Substitutions in a minibinder designed against an acylphosphatase

The target is an acylphosphatase from an unclassified Sphingomonas.

Target sequence: MRRIFITGKVHNVGYRAWAIRRANELRLAGWVRNLKDGRVEILAAGEEDAVSALIEDCRTGSEFSRVDTVIAEAATDRMPKGFTKRFTV

Starting binder sequence: QNFNGLIEVEEKKVDLGGAKLVPLSADDVDLVTVERGELVRNEDGSYTLPVIVTILGVRKERVIRAKAEPLIEDAIMNAEDRAYERYQELRRQQ

Computed backbone of the complex, before any changes:
């Protein structure tokens, strides 16, 4: 299970919709949300290769995004069901 | 609302053509809902979606226009976020 923080031009560019679609393609569970500081936060759980693929794909993101950094760390959150959007915090 | 020129949201009377999302149940008395109408792909390749945002029974009509379909989904997520922020704000005033 990994927690991922993305910086750059990642709000209002379809990044969350992209992340949901990509995570579903990879059969990952978790969630995505905007942070009020301008970042996007993702929790991703599933097969390690699939989680690693999502992290790598975060460097590209959605068509209109411009990604500066992707930082991933281990997470011990409660196992999520499905892959959903969470409210901006 | 759309500072990068990719998404526009306009306050404007909308007609959902009878298509509606199911509202939250009566058990969710502090309701925030977003009803989406029919997504239209315009001749220029952009997309238009009428929506109604309801906060505690007050309906606000909006038209979302965006350059690409994933941007429409992002705009709906923004509308949900803003509606919940507004709802939380109103609850604090009580």
């Amino acid at each position: 299970m990994r927690r991922i923080f993305i910086t750059g031009k990642v709000h209002n560019v379809g990044y969350r919709a992209w992340a949901i679609r990509r995570a579903n393609e990879l059969r990952l569970a978790g969630w995505v949300r905007n942070l009020k500081d301008g970042r996007v936060e993702i929790l991703a759980a599933g097969e390690e290769d699939a989680v690693s693929a999502l992290i790598e794909d975060c460097r590209t993101g959605s068509e209109f995004s411009r990604v500066d950094t992707v930082i991933a760390e281990a997470a011990t959150d409660r196992m999520p069901k499905g892959f959903t959007k969470r409210f901006t915090v | 609302q759309n500072f990068n020129g990719l998404i526009e949201v306009e306050e404007k009377k909308v007609d959902l053509g009878g298509a509606k999302l199911v509202p939250l149940s009566a058990d969710d008395v502090d309701l925030v809902t977003v009803e989406r109408g029919e997504l239209v792909r315009n001749e220029d390749g952009s997309y238009t979606l009428p929506v109604i945002v309801t906060i505690l029974g007050v309906r606000k009509e909006r038209v979302i226009r965006a350059k690409a379909e994933p941007l429409i989904e992002d705009a709906i997520m923004n509308a949900e976020d803003r509606a919940y922020e507004r709802y939380q704000e109103l609850r604090r005033q009580q």

All structures and binding effects described here are computed predictions, not experimental measurements.

The first mutant is Y84F, in the binder's helix, where the tyrosine rests against the target's F87. Predicted affinity is essentially unchanged, and the starting binder remains the working design. Phenylalanine keeps the contact, suggesting that the hydroxyl group adds little.

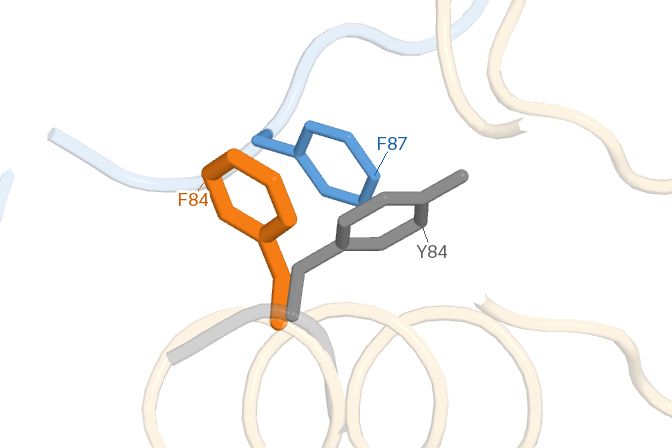
Y84F beside the target's F87, with the old side chain in gray, the new one in orange and target residues in blue. In every panel, a dashed line is a polar contact in that particular model; the text counts only contacts that most of the models share.

P70L replaces a proline in the same helix that only grazes the target's G14, A17 and R21. The substitution is expected to enhance affinity, and the mutant becomes the working design. Leucine lies against A17, W18 and R21 of the target helix, and its longer nonpolar side chain may cover surface that proline leaves open. Elsewhere, binder F3 replaces I7 against the target's N12, and binder A68 leaves the target's F64.

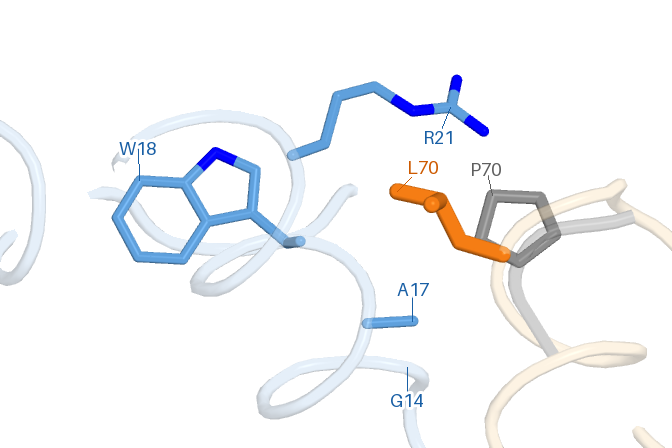
P70L with target residues G14, A17, W18 and R21.

In D27E/V32W/M77F, the binder's D27 and V32 have no stable target contacts, while M77 lies against the target's R16, A17 and K85. Predicted affinity is higher, and all three substitutions are carried forward. E27 still makes no lasting contact, but W32 reaches the target's F87, and F77 adds the target's I20 to the methionine's neighbors. Binder I7 also returns to N12 in place of F3. The larger aromatic side chains plausibly bury more nonpolar surface, although no single substitution can be credited.

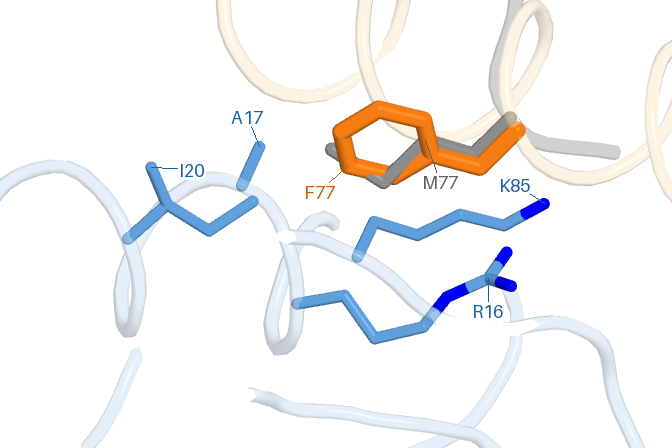
M77F with target residues R16, A17, I20 and K85.

D74Q alters a helix aspartate that hydrogen-bonds to the target backbone at N12, V13 and G14 and forms a salt bridge with R16. Predicted affinity is much lower, and the working design is kept. Glutamine merely touches G14, with the hydrogen bonds and salt bridge gone. A short, charged carboxylate probably suits this loop, where it can accept bonds from backbone NH groups beside a positive arginine. Glutamine is both longer and neutral.

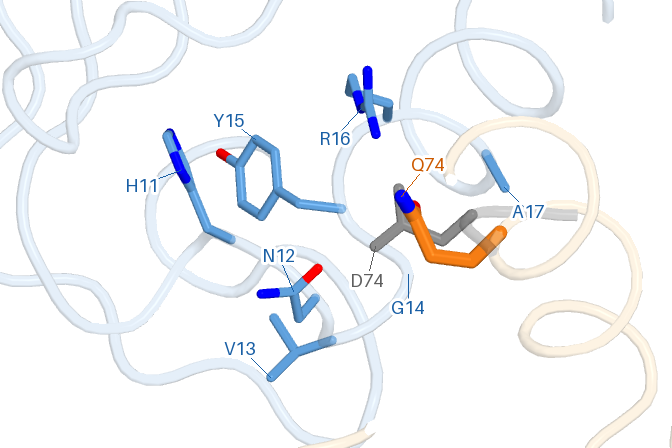
D74Q with the target segment from H11 to A17.

I7T changes a residue in the binder's first strand that contacts the target's N12. It is expected to reduce affinity and is not kept. Threonine has no stable target contact, and binder L6 loses the target's F64 while A68 regains it. The smaller, more polar side chain may support this edge of the interface less well.

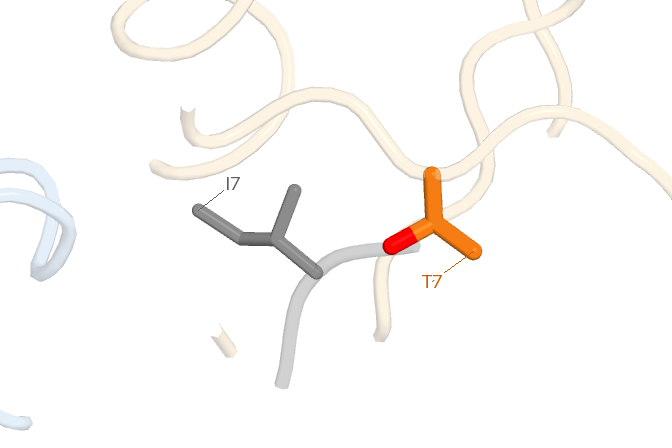
I7T, with the old binder overlaid on the new pose and no target residue near enough to draw.

K60F replaces a lysine on a binder strand with no persistent contact to the target. Predicted affinity rises, and this mutant becomes the working design. Phenylalanine makes no such contact either. Binder L70, however, trades the target's A17, W18 and R21 for F64, which binder A68 also touches. An indirect effect on the binder's fold or seating is possible, but the contacts do not establish a cause.

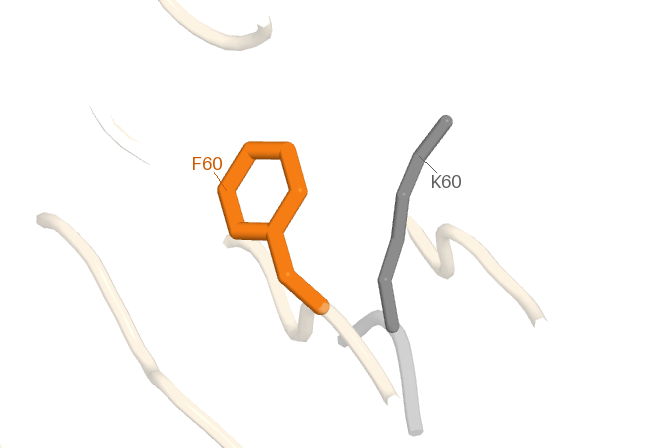
K60F, with the old binder overlaid on the new pose and no target residue within drawing range.

S25A affects a binder loop serine that only brushes the target's F87. Predicted affinity stays about the same, so serine is retained. Alanine has no stable target contact, and there was probably little to lose.

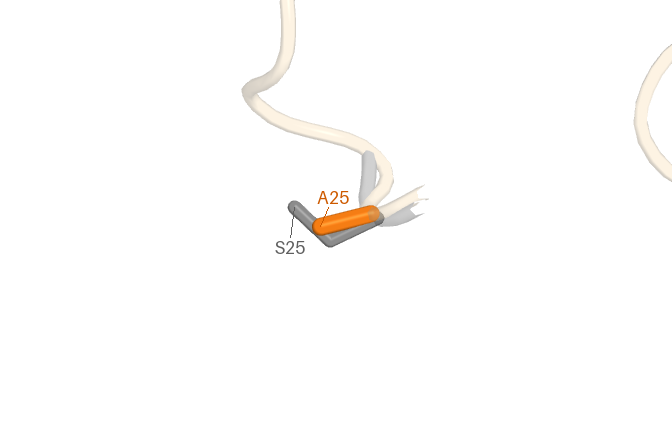
S25A, with no target residue near enough to draw.

A26V/W32F/F77Y changes a loop alanine at the fringe of the target's R86, F87 and V89, the tryptophan on F87, and the phenylalanine against R16, A17, I20 and K85. The combination is expected to reduce affinity and is set aside. V26 only skims F87, while F32 and Y77 keep their predecessors' neighbors, though Y77 lacks the backbone hydrogen bond that F77 makes to K85 in the working design. Binder A68 also loses the target's F64. These modest shifts do not reveal which substitution is responsible.

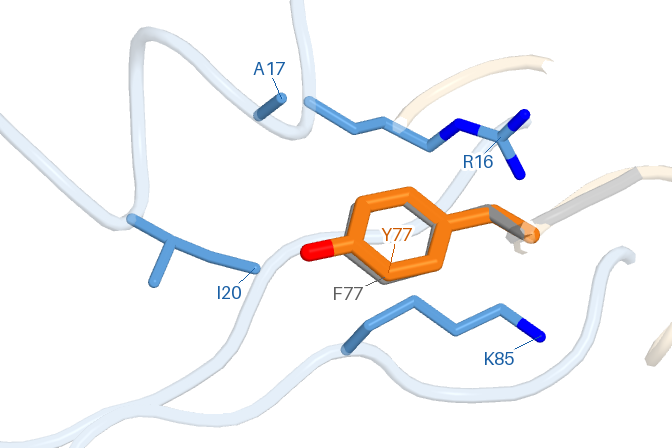
F77Y with target residues R16, A17, I20 and K85.

L6P/E69P/L70P replaces two binder leucines that touch the target's F64 and a glutamate without stable target contacts. Predicted affinity is comparable, and the working design stands. P6 contacts the target's N12, P69 stays clear of the target, and P70 keeps the contact with F64. Proline is often tolerated near the start of a helix, which may apply at 69 and 70. In this combination, the earlier advantage of leucine at 70 is not evident.

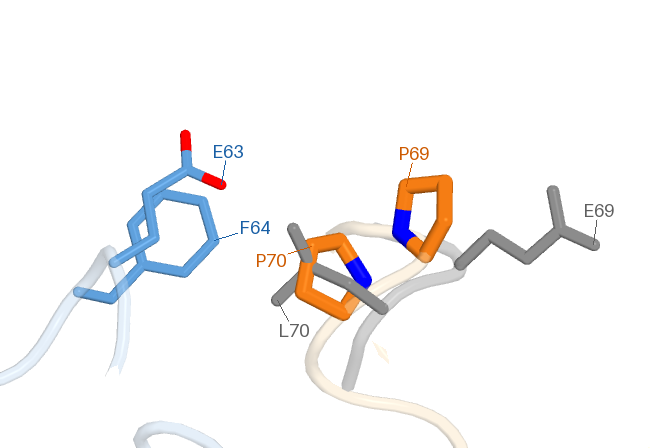
L70P and E69P with target residues E63 and F64.

F77E puts a carboxylate in place of the ring that lies against the target's R16, A17, I20 and K85. Predicted affinity falls sharply, and phenylalanine stays. The mutant cannot be placed reliably on the target. Despite the nearby positive charges, this site probably calls for nonpolar bulk to cover A17, I20 and the hydrocarbon portions of arginine and lysine.

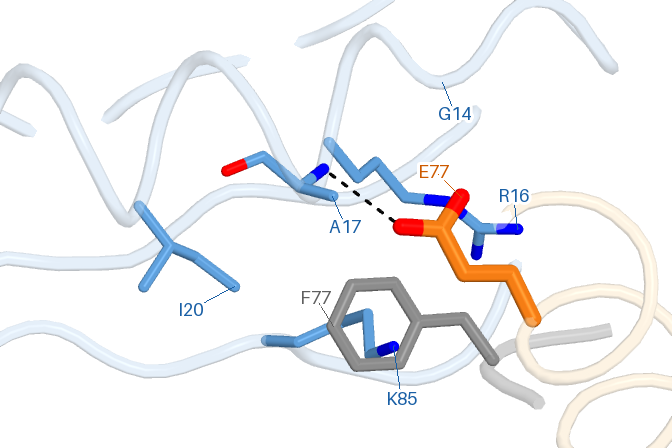
F77E with target residues G14, R16, A17, I20 and K85.

E27N changes a binder loop residue in only marginal contact with the target's R33 and R86. No appreciable change in affinity is expected, and glutamate is retained. Asparagine forms a hydrogen bond to R33, but at the interface rim such a bond may do little more than replace one to water.

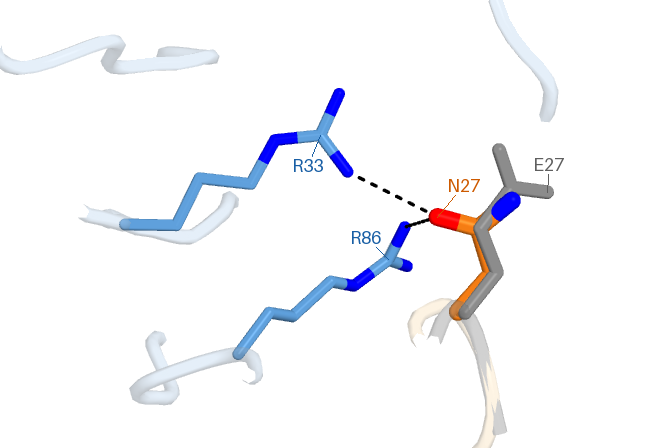
E27N with target residues R33 and R86.

E73N replaces a helix glutamate that scarcely reaches the target's A17. Predicted affinity is similar, leaving the working design as it is. Asparagine makes the same faint contact, so neither side chain appears to contribute much.

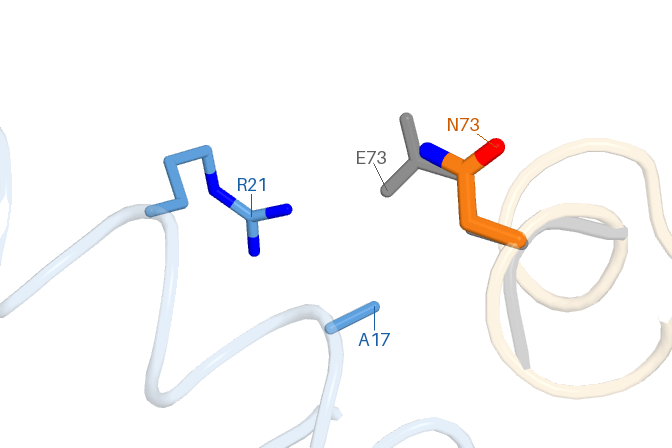
E73N with target residues A17 and R21.

L71M/D74Q/D81Y changes three residues along the binder's helix. L71 touches the target's V13 and F64, D74 engages the V13 and G14 backbone and R16, and D81 forms salt bridges with R16 and K85 and hydrogen bonds with T88. The mutant is expected to reduce affinity greatly and is discarded. No dependable binding pose emerges. D74Q alone carried a large penalty and could account for this, leaving the other substitutions' effects unresolved.

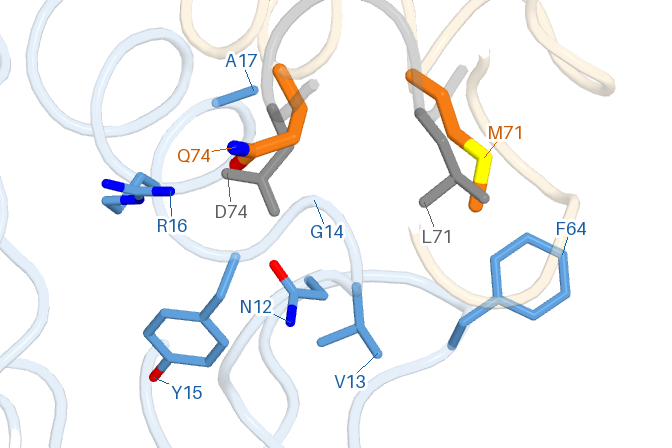
D74Q and L71M with target residues N12 through A17 and F64.

D81N swaps the carboxylate that engages the target's R16, K85 and T88 for an amide of nearly the same shape. Predicted affinity is far lower, so aspartate is kept. Asparagine still touches T88 and bonds to its backbone, but both salt bridges and the bond to the T88 side chain disappear. Binder F77 also loses its backbone bond to K85. Negative charge is the likely requirement here, and new bonds from binder D74 to the target backbone at Y15 and A17 evidently do not compensate.

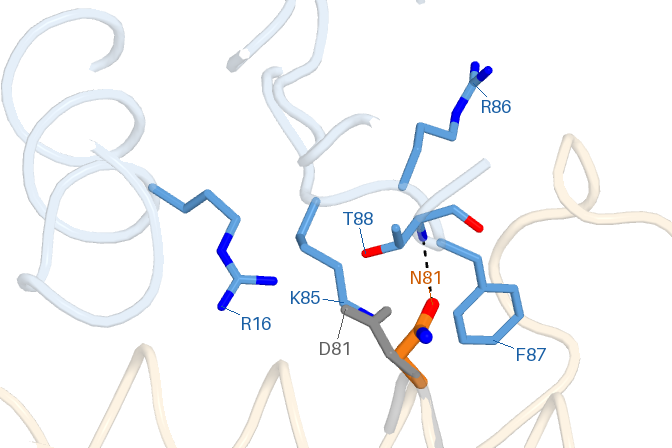
D81N with target residues R16, K85, R86, F87 and T88.

V29K/W32Q/Y84F alters a loop valine that grazes the target's T84 and R86, along with two aromatics resting on F87. Predicted affinity holds roughly level, and the substitutions are not adopted. K29 only brushes R86, while Q32 and F84 both keep contact with F87. Binder L31 joins them, and E27 gains a salt bridge to R86. These additions may offset the loss of the tryptophan ring, or the ring may simply be dispensable.

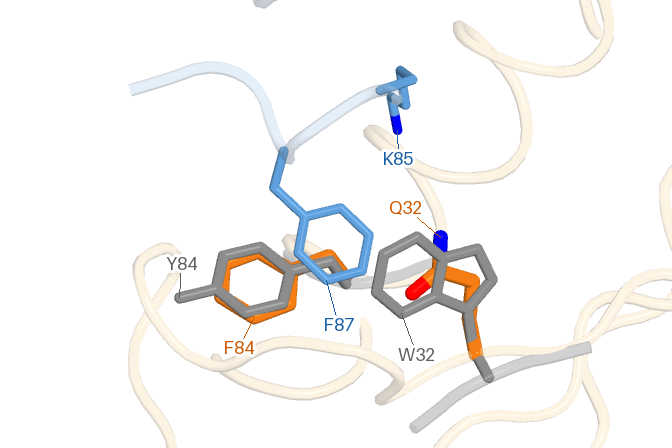
W32Q and Y84F with target residues K85 and F87.

W32V/L70I/D74N changes the binder's contacts with the target's F87, with F64, and with the V13–G14 backbone and R16, respectively. Predicted affinity drops steeply, and the working design is unchanged. V32 still touches F87, but I70 hardly reaches R21 or F64. N74 bonds to the backbone of R16 and A17 instead and makes no salt bridge. Losing the charge at 74 is the likeliest cause, in line with D74Q, although this mutant does not isolate it.

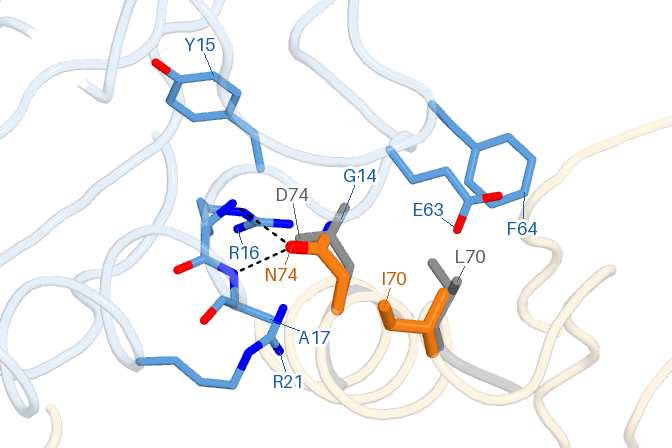
D74N and L70I with target residues G14 through A17, R21, E63 and F64.

V29I enlarges the binder loop valine at the edge of the target's T84 and R86. Affinity is expected to stay much the same, and valine remains. Isoleucine only skims R86, so its extra carbon probably buries little surface.

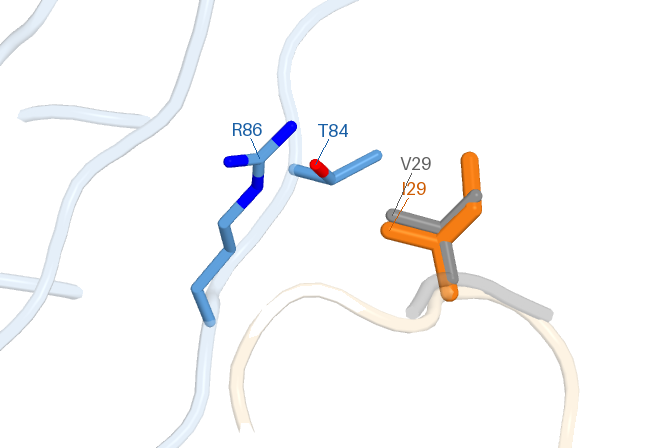
V29I with target residues T84 and R86.

L70I/D74A/E80L replaces the binder leucine on the target's F64, the aspartate bound to the V13–G14 backbone and R16, and a glutamate paired with K85. A large reduction in affinity is predicted, and the mutant is not kept. I70 and A74 make only glancing contacts, and L80 touches K85 without a salt bridge. The effects cannot be separated, but the result agrees with every other mutant lacking D74.

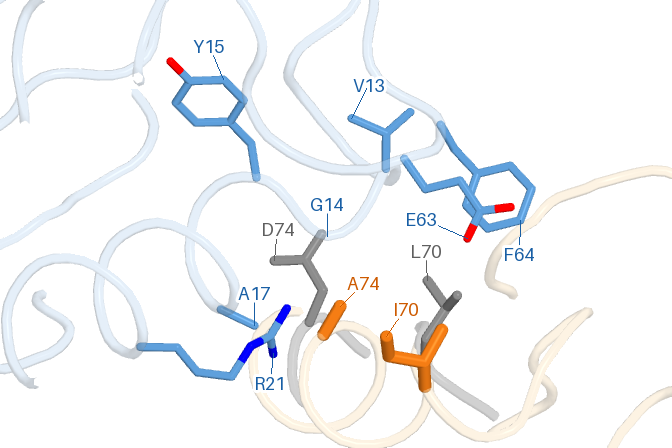
D74A and L70I with target residues V13, G14, Y15, A17, R21, E63 and F64.

The best design overall carries D27E/V32W/K60F/P70L/M77F. Its interface is modelled with confidence, and its predicted affinity is much higher than that of the starting binder.

Final binder sequence: QNFNGLIEVEEKKVDLGGAKLVPLSAEDVDLWTVERGELVRNEDGSYTLPVIVTILGVRFERVIRAKAELLIEDAIFNAEDRAYERYQELRRQQ

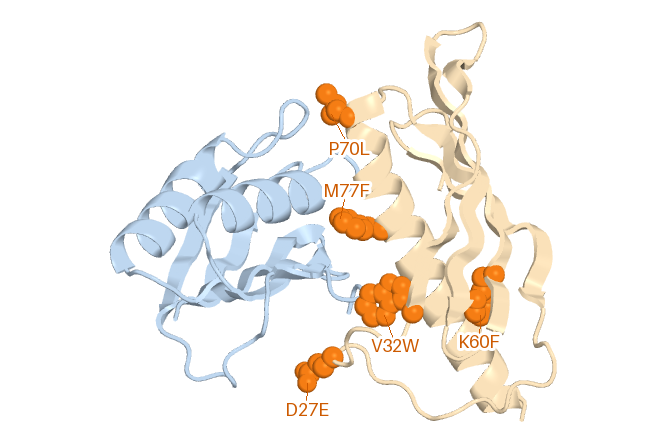
The final complex, with the target in pale blue, the binder in pale orange and the side chains that differ from the start as orange spheres.

For this target, the predictions favor a binder helix with two aspartates flanking a nonpolar side chain. D74 engages the target's V13–G14 backbone and R16, and D81 engages R16, K85 and T88. Between them, position 77 covers the target's A17 and I20, with phenylalanine in the best design. Binder N78 and E80 add polar contacts to the target's N12, R16 and K85, though neither was varied alone.

Around this center, the predictions favor isoleucine over threonine at binder position 7, against the target's N12, and phenylalanine over lysine at 60, for reasons that remain unclear. Nonpolar binder residues at 6, 68, 70 and 71 meet the target's F64, and W32 and Y84 meet F87, with some latitude at 6, 32, 70 and 84. The substitutions tried at peripheral positions 25, 27, 29 and 73 show little effect. The changes most clearly to avoid are neutral replacements for either aspartate, even similarly shaped amides, and a carboxylate at 77.